Changes to a nanobody against a Streptomyces toxin

The target is a type II toxin-antitoxin system RelE/ParE family toxin from Streptomyces.

Target sequence: MSRRRLQYAPPADQARDAMETALRTRFDAGMRRLADDPYGHGSAAIDKDRERREATVAGVVIRYYVSESVLTVTVVRIVYF

Starting nanobody, numbered sequentially along its chain: QVQLVESGGGLVQPGGSLRLSCAASGFSLSNSNVVTMGWFRQAPGQGLEAVAAIAGVTGATYYADSVKGRFTISRDNSKNTLYLQMNSLRAEDTAVYYCAAAIIDEDDPDKLYLYWGQGTLVTVSS

Structure prediction before any mutation:
């Protein structure tokens, strides 16, 4: 039921802005789905911290954290080759 | 003193196989600061192409379309080594292959560093 707000830390925002248009479109669509199910299949906790997560979206590796108290998914790293 | 050292390149006939190794030192492949490791290649007269990558925690893999089904990236944390198994090699796979790692700085989590090996030459020729 709760909709989580998706936000990007500055380094991740810069990496997202640098994507080619086609990739960024697919990435943004995938990120909307991730925000609806941030603990879902393909996501894993980092160092057993349930709120610090890694996933792959549109072939791009991201690291993010989930705050249930403010209903936010914050992307802190975007790494793609 | 992060270091990546590739090995396993050489001359091979079309249809053959090679396994590249990338021995890491100065960090552990199992460290959560390792976001991604991967293989790049550069053919003569070409730009750098990402070939394969593996995510640090999930182990999710990526492959360029040109190598899907033929190449397999893997790692062995006990040997601190990344691998690229290359099967069904073609002349167009001829390139220098580089291992790379994207690692978050242990002291400053806002910093991400990209480290490279020296490269290993793969030549596919009759």
């Amino acid at each position: 039921m709760s909709r989580r707000r998706l936000q990007y830390a500055p380094p991740a925002d810069q990496a997202r802005d640098a994507m080619e248009t086609a990739l960024r479109t697919r990435f943004d669509a995938g990120m909307r789905r991730l925000a609806d199910d941030p603990y879902g299949h393909g996501s894993a906790a980092i160092d057993k911290d349930r709120e610090r997560r890694e996933a792959t979206v549109a072939g791009v590796v991201i690291r993010y954290y989930v705050s249930e108290s403010v209903l936010t998914v914050t992307v802190v790293r975007i790494v793609y080759f | 003193q992060v270091q990546l050292v590739e090995s396993g390149g050489g001359l091979v006939q079309p249809g053959g196989s090679l396994r590249l190794s990338c021995a890491a030192s100065g960090f552990s492949l199992s460290n959560s600061n390792v976001v991604t490791m991967g293989w790049f290649r550069q053919a003569p007269g070409q730009g750098l192409e990402a070939v394969a990558a593996i995510a640090g925690v999930t182990g999710a893999t990526y492959y360029a379309d040109s190598v899907k089904g033929r190449f397999t990236i893997s790692r062995d944390n006990s040997k601190n080594t990344l691998y690229l198994q290359m099967n069904s090699l073609r002349a167009e796979d001829t390139a220098v292959y580089y291992c790379a790692a994207a690692i978050i700085d242990e002291d400053d989590p806002d910093k991400l560093y990209l480290y490279w090996g020296q490269g290993t030459l793969v030549t596919v020729s009759s």

Every structure and binding outcome here comes from computation rather than experiment.

1. Problem: If you try V57A in the binder's CDR2, what do you anticipate for binding? Solution: A predicted decline. Like valine, alanine lies against target E54 and hydrogen-bonds to it through the backbone. The contacts do not explain the loss, though the smaller side chain may fill the space less well. The starting design remains the reference, the best design so far.

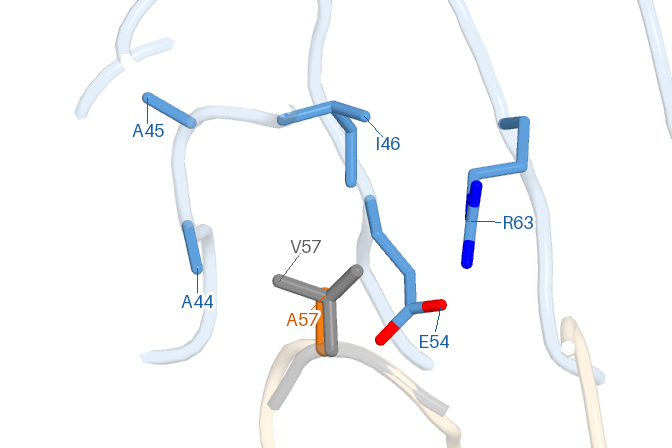
V57A near target I46, E54 and R63, with the old side chain gray, the new one orange and target residues blue. Throughout, dashed lines are the polar contacts of just the one model drawn; some don't hold up in repeat predictions, and the text doesn't count them.

2. Problem: Does I104E in CDR3 impair binding? Solution: No, it improves predicted binding. Isoleucine only grazes target R63 and R77, whereas glutamate forms salt bridges with R52, R63 and R77. A negative charge appears to suit this cluster of positive arginines better than a hydrocarbon does. I104E joins the reference.

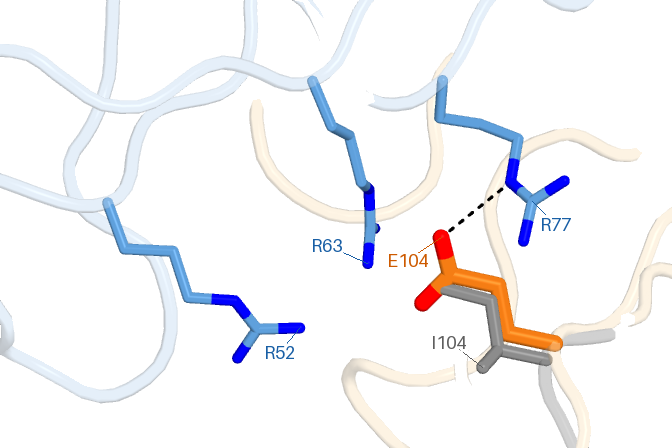
I104E beside target R52, R63 and R77.

3. Problem: Is the nanobody a worse binder than the reference after D110V in CDR3? Solution: No, it is predicted to bind about the same. In the reference, aspartate has only marginal contact with target P11 and R77. Valine makes a backbone hydrogen bond to R77, which requires no particular side chain, so the charge here seems dispensable. The change is not kept.

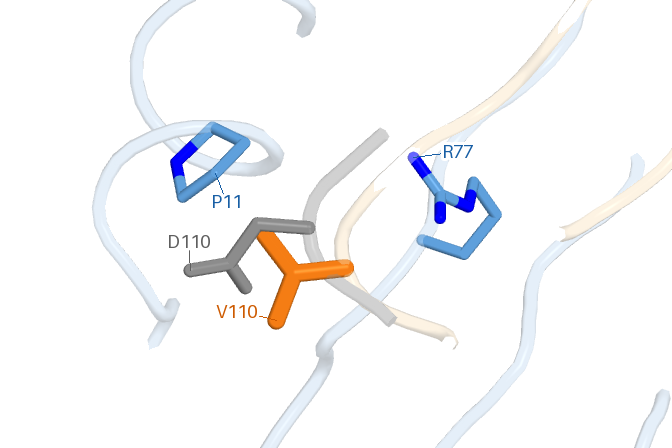
D110V near target P11 and R77.

4. Problem: Would T58Y in CDR2 with L112W in CDR3 disrupt binding? Solution: Yes, predicted binding is severely disrupted. In the reference, binder T58 rests against target E54 and hydrogen-bonds to it, while binder L112 lies against target R77. The variant cannot be placed reliably on the target, so its contacts are unknown. Either large ring might crowd the interface, but this step cannot separate them. Both are dropped.

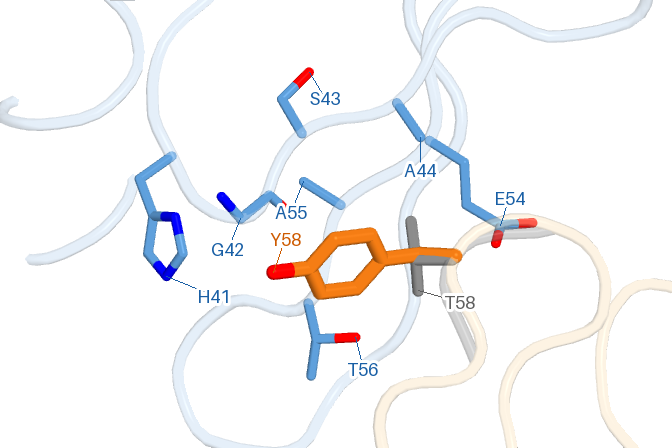
T58Y near target G42, S43, A44 and E54.

5. Problem: What do you expect from T36V in CDR1 together with V57P in CDR2? Solution: A large decline in predicted binding. Binder T36 normally touches target V79 and F81, while binder V57 touches target I46 and E54, with a backbone hydrogen bond to the latter. No dependable bound arrangement emerges for the variant. Proline restricts the backbone and lacks an amide hydrogen, which could upset that bond, although T36V may also contribute. The reference stands.

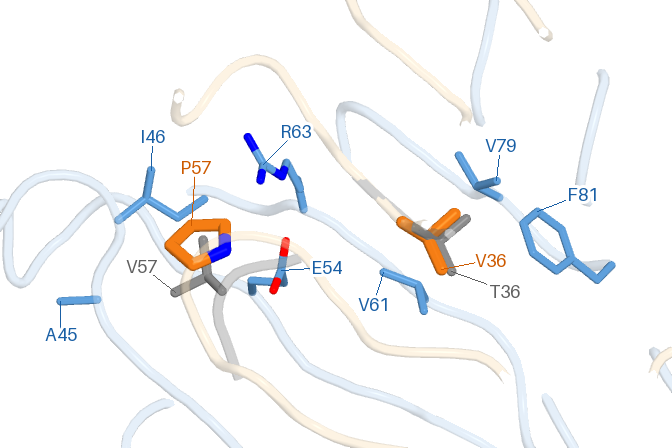
V57P and T36V with target I46, E54, V79 and F81.

6. Problem: Does V35W in CDR1 impair binding? Solution: Yes, modelled binding is greatly impaired. Tryptophan meets the same target residues as valine, R63, R77 and V79, but binder E104 loses its salt bridges to target R52, R63 and R77. The bulky ring probably disturbs the way the arginines meet the glutamate, showing how a change can keep its own contacts and cost another residue's. Valine stays.

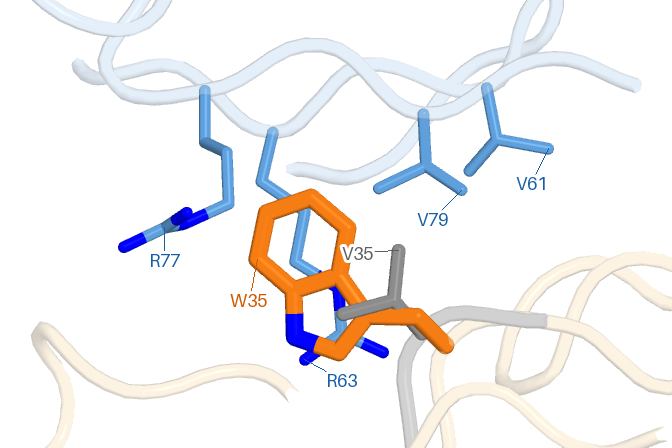
V35W among target V61, R63, R77 and V79.

7. Problem: Does the nanobody bind worse than the reference after V57I? Solution: No, predicted binding is about the same. Isoleucine preserves valine's contact with target I46 and E54 and the backbone hydrogen bond to E54. Set beside the alanine result, this suggests that a branched hydrophobic side chain is useful, but that an extra carbon adds nothing. The reference keeps valine.

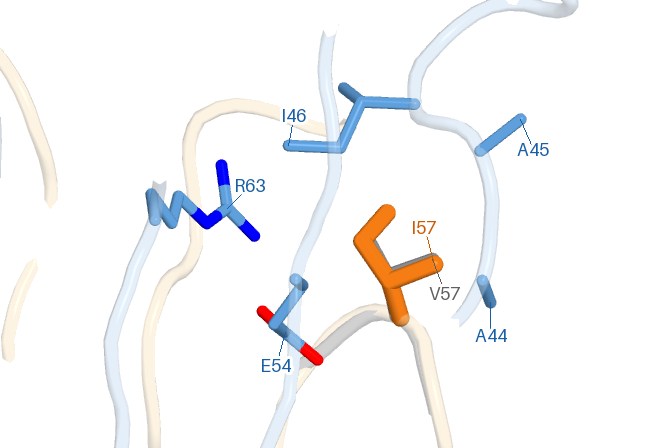
V57I near target I46, E54 and R63.

8. Problem: Would V57R with E104N disrupt binding? Solution: Yes, predicted binding falls sharply. In the reference, binder V57 sits against target I46 and E54, and binder E104 pairs with the target's arginine cluster. The variant's placement is too uncertain to reveal new contacts. Asparagine lacks the charge for salt bridges, and arginine adds bulk and positive charge near target R63, so either could be responsible. Neither is retained.

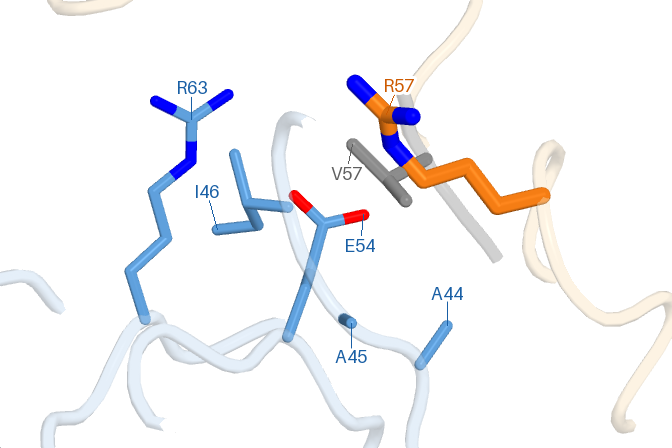
V57R near target I46, E54 and R63.

9. Problem: If you try G56N in CDR2, what happens to binding? Solution: Essentially no change is predicted. Glycine only brushes target E54, and asparagine is similarly peripheral to E54 and R63. There seems to be room for the amide, but it finds no firm partner. The reference is unchanged.

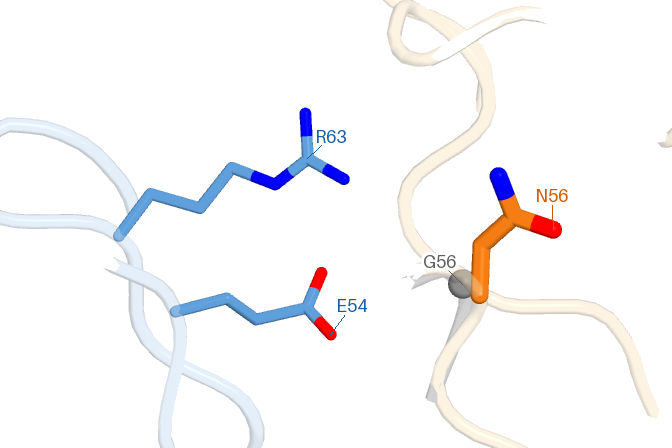
G56N beside target E54 and R63.

10. Problem: Do S32Q and N33E in CDR1 impair binding? Solution: Yes, predicted binding is impaired. Serine hydrogen-bonds to target D47; glutamine bonds to that residue's backbone instead and leans on I46 and D47, keeping the backbone bond to target R63. Binder position 33 hardly reaches R63 before or after. The longer glutamine may fit less well, but the contacts do not settle which change is costly. Both are discarded.

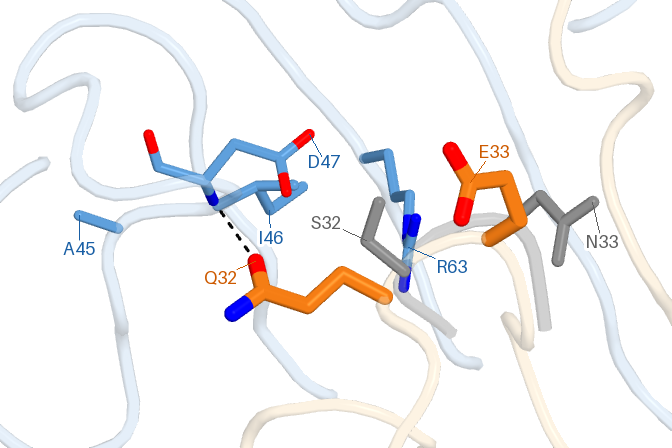
S32Q and N33E near target I46, D47 and R63.

11. Problem: Is binding weaker than the reference's after L112Y in CDR3? Solution: No, it is computed to be about the same. Leucine lies against target R77, and tyrosine extends that contact to V79. The position evidently accommodates this ring, though touching more of the target brings no clear benefit. Leucine stays.

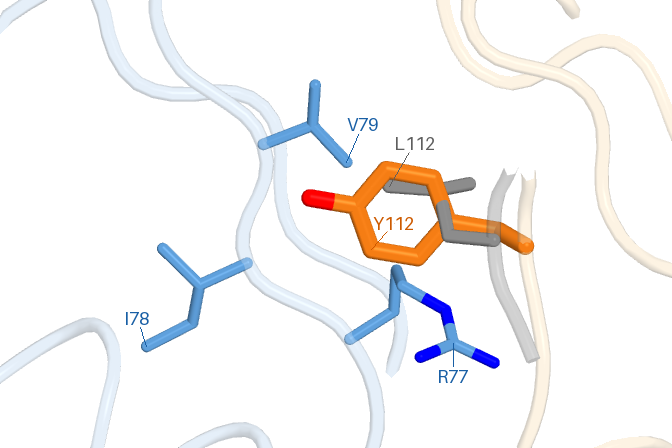
L112Y beside target R77, I78 and V79.

12. Problem: Would A53W in CDR2 disrupt binding? Solution: No, it enhances predicted binding. Alanine contacts target F81. Tryptophan keeps that contact, settles against target G59 and hydrogen-bonds to its backbone; binder Y62 also comes to rest on G59. The indole plausibly fills open space while offering its NH to an exposed carbonyl. A53W joins I104E in the reference.

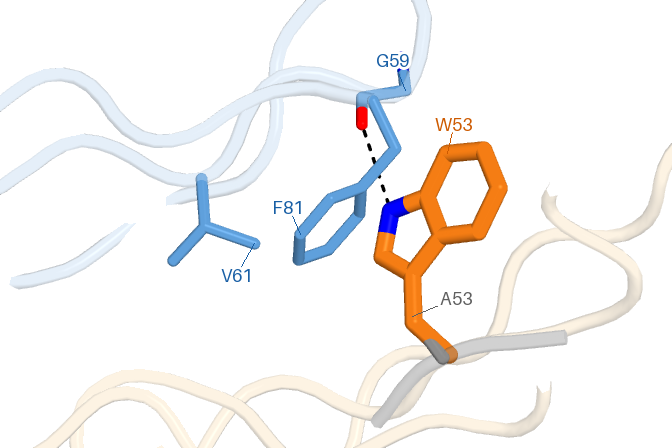
A53W with target G59, V61 and F81.

13. Problem: What outcome do you anticipate for P109G in CDR3? Solution: Essentially no change in predicted binding. Proline and glycine both hydrogen-bond to target R77 through the backbone, so the rigid proline ring appears unnecessary for this contact. The change is not carried forward.

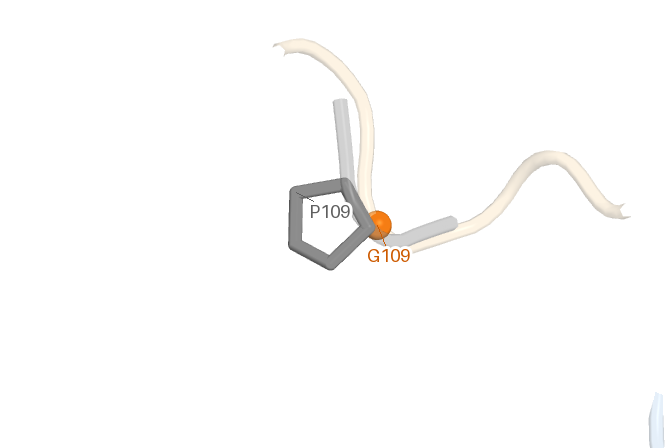
P109G, with no target residue close enough to be drawn.

14. Problem: Does W53A with P109D impair binding? Solution: Yes, binding is predicted to weaken. Alanine still touches target F81 but gives up tryptophan's packing and hydrogen bond with G59. Aspartate preserves the backbone bond to target R77. Since this undoes the gain isolated in step 12, losing tryptophan is the likely cause, though P109D is not tested alone. The reference holds.

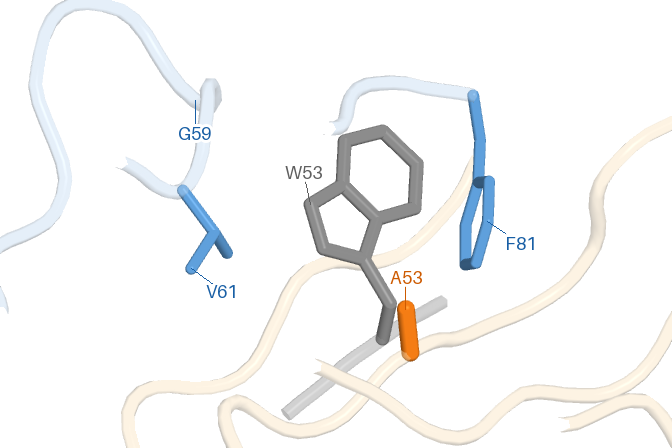
W53A with target G59, V61 and F81.

15. Problem: Is the nanobody a worse binder than the reference after T58H and L112W? Solution: Yes, it is predicted to bind far worse. Histidine retains the backbone bond to target E54, but lies against G42, S43 and A44 where threonine lies against E54. Tryptophan adds target V79 to leucine's contact with R77. The tolerance for L112Y points tentatively to position 58, yet L112W also appears in step 4 and could be harmful in both. Neither change is kept.

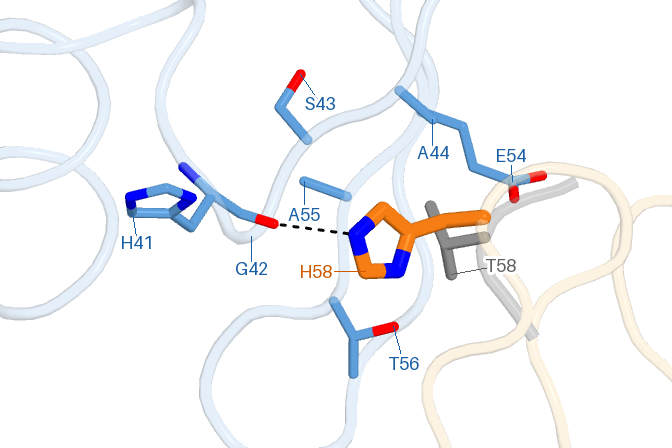
T58H near target G42, S43, A44 and E54.

16. Problem: Would T36Y in CDR1 disrupt binding? Solution: Yes, modelled binding is badly disrupted. Threonine and tyrosine both touch target V79 and F81, so the contacts alone offer no explanation. The ring may simply be too large for a snug site. Threonine stays.

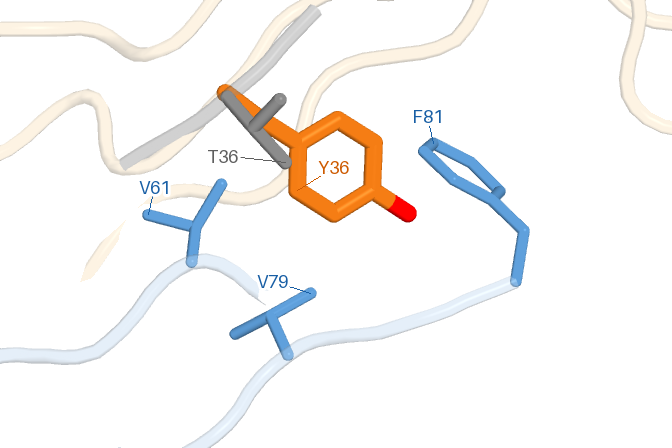
T36Y beside target V61, V79 and F81.

17. Problem: If you try Y62N in CDR2 with A100I in CDR3, what do you expect? Solution: An improvement in predicted binding. Asparagine maintains tyrosine's contact with target G59. Alanine has no consistent target contact, whereas isoleucine reaches target F81. Extra hydrophobic packing around that ring is a plausible reason, but neither change is tested alone, so the gain belongs to the pair. Both enter the reference.

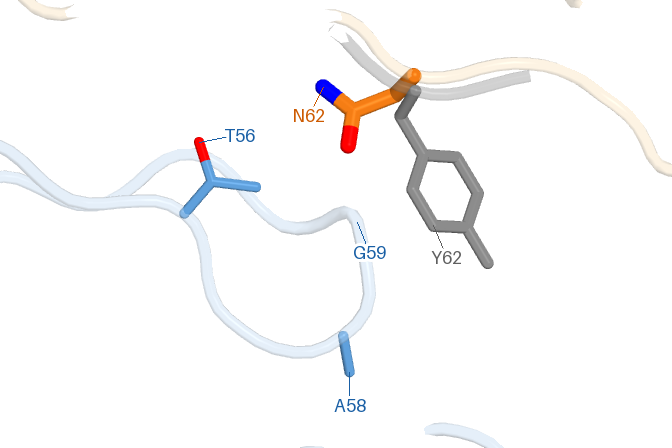
Y62N near target T56, A58 and G59.

The best design overall carries A53W, Y62N, A100I and I104E. It is predicted to bind far better than the starting nanobody, and its interface is modelled with confidence.

Final sequence: QVQLVESGGGLVQPGGSLRLSCAASGFSLSNSNVVTMGWFRQAPGQGLEAVAWIAGVTGATNYADSVKGRFTISRDNSKNTLYLQMNSLRAEDTAVYYCIAAIEDEDDPDKLYLYWGQGTLVTVSS

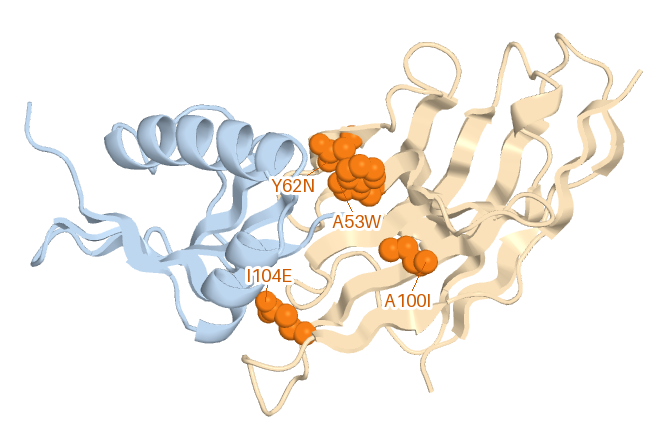
The final complex, with the target pale blue, the binder pale orange and side chains that differ from the start as orange spheres.

The predictions favor a binder that answers the target's R52, R63 and R77 with a negative charge, supplied by glutamate at 104. They also favor surrounding target F81, here with binder T36, F40, A50, W53 and I100. Tryptophan at 53 additionally bonds to the backbone of target G59, and isoleucine at 100 is favored in combination with asparagine at 62.

Elsewhere, the favored side chains are compact: valine at 35 and threonine at 36 against target V79, valine or isoleucine at 57 and threonine at 58 along target E54, and serine at 32 by target D47. Backbone hydrogen bonds to target E54, R63 and R77 support this arrangement. Binder positions 56, 109, 110 and 112 accept the single changes tried without benefit.

The predictions argue against large rings at 35 or 36 and alanine at 57. Evidence from paired changes also suggests caution with proline or arginine at 57, loss of the charge at 104, S32Q with N33E, and rings at 58 alongside tryptophan at 112. Added bulk is favored where there appears to be space to fill and the existing salt bridges and backbone bonds survive.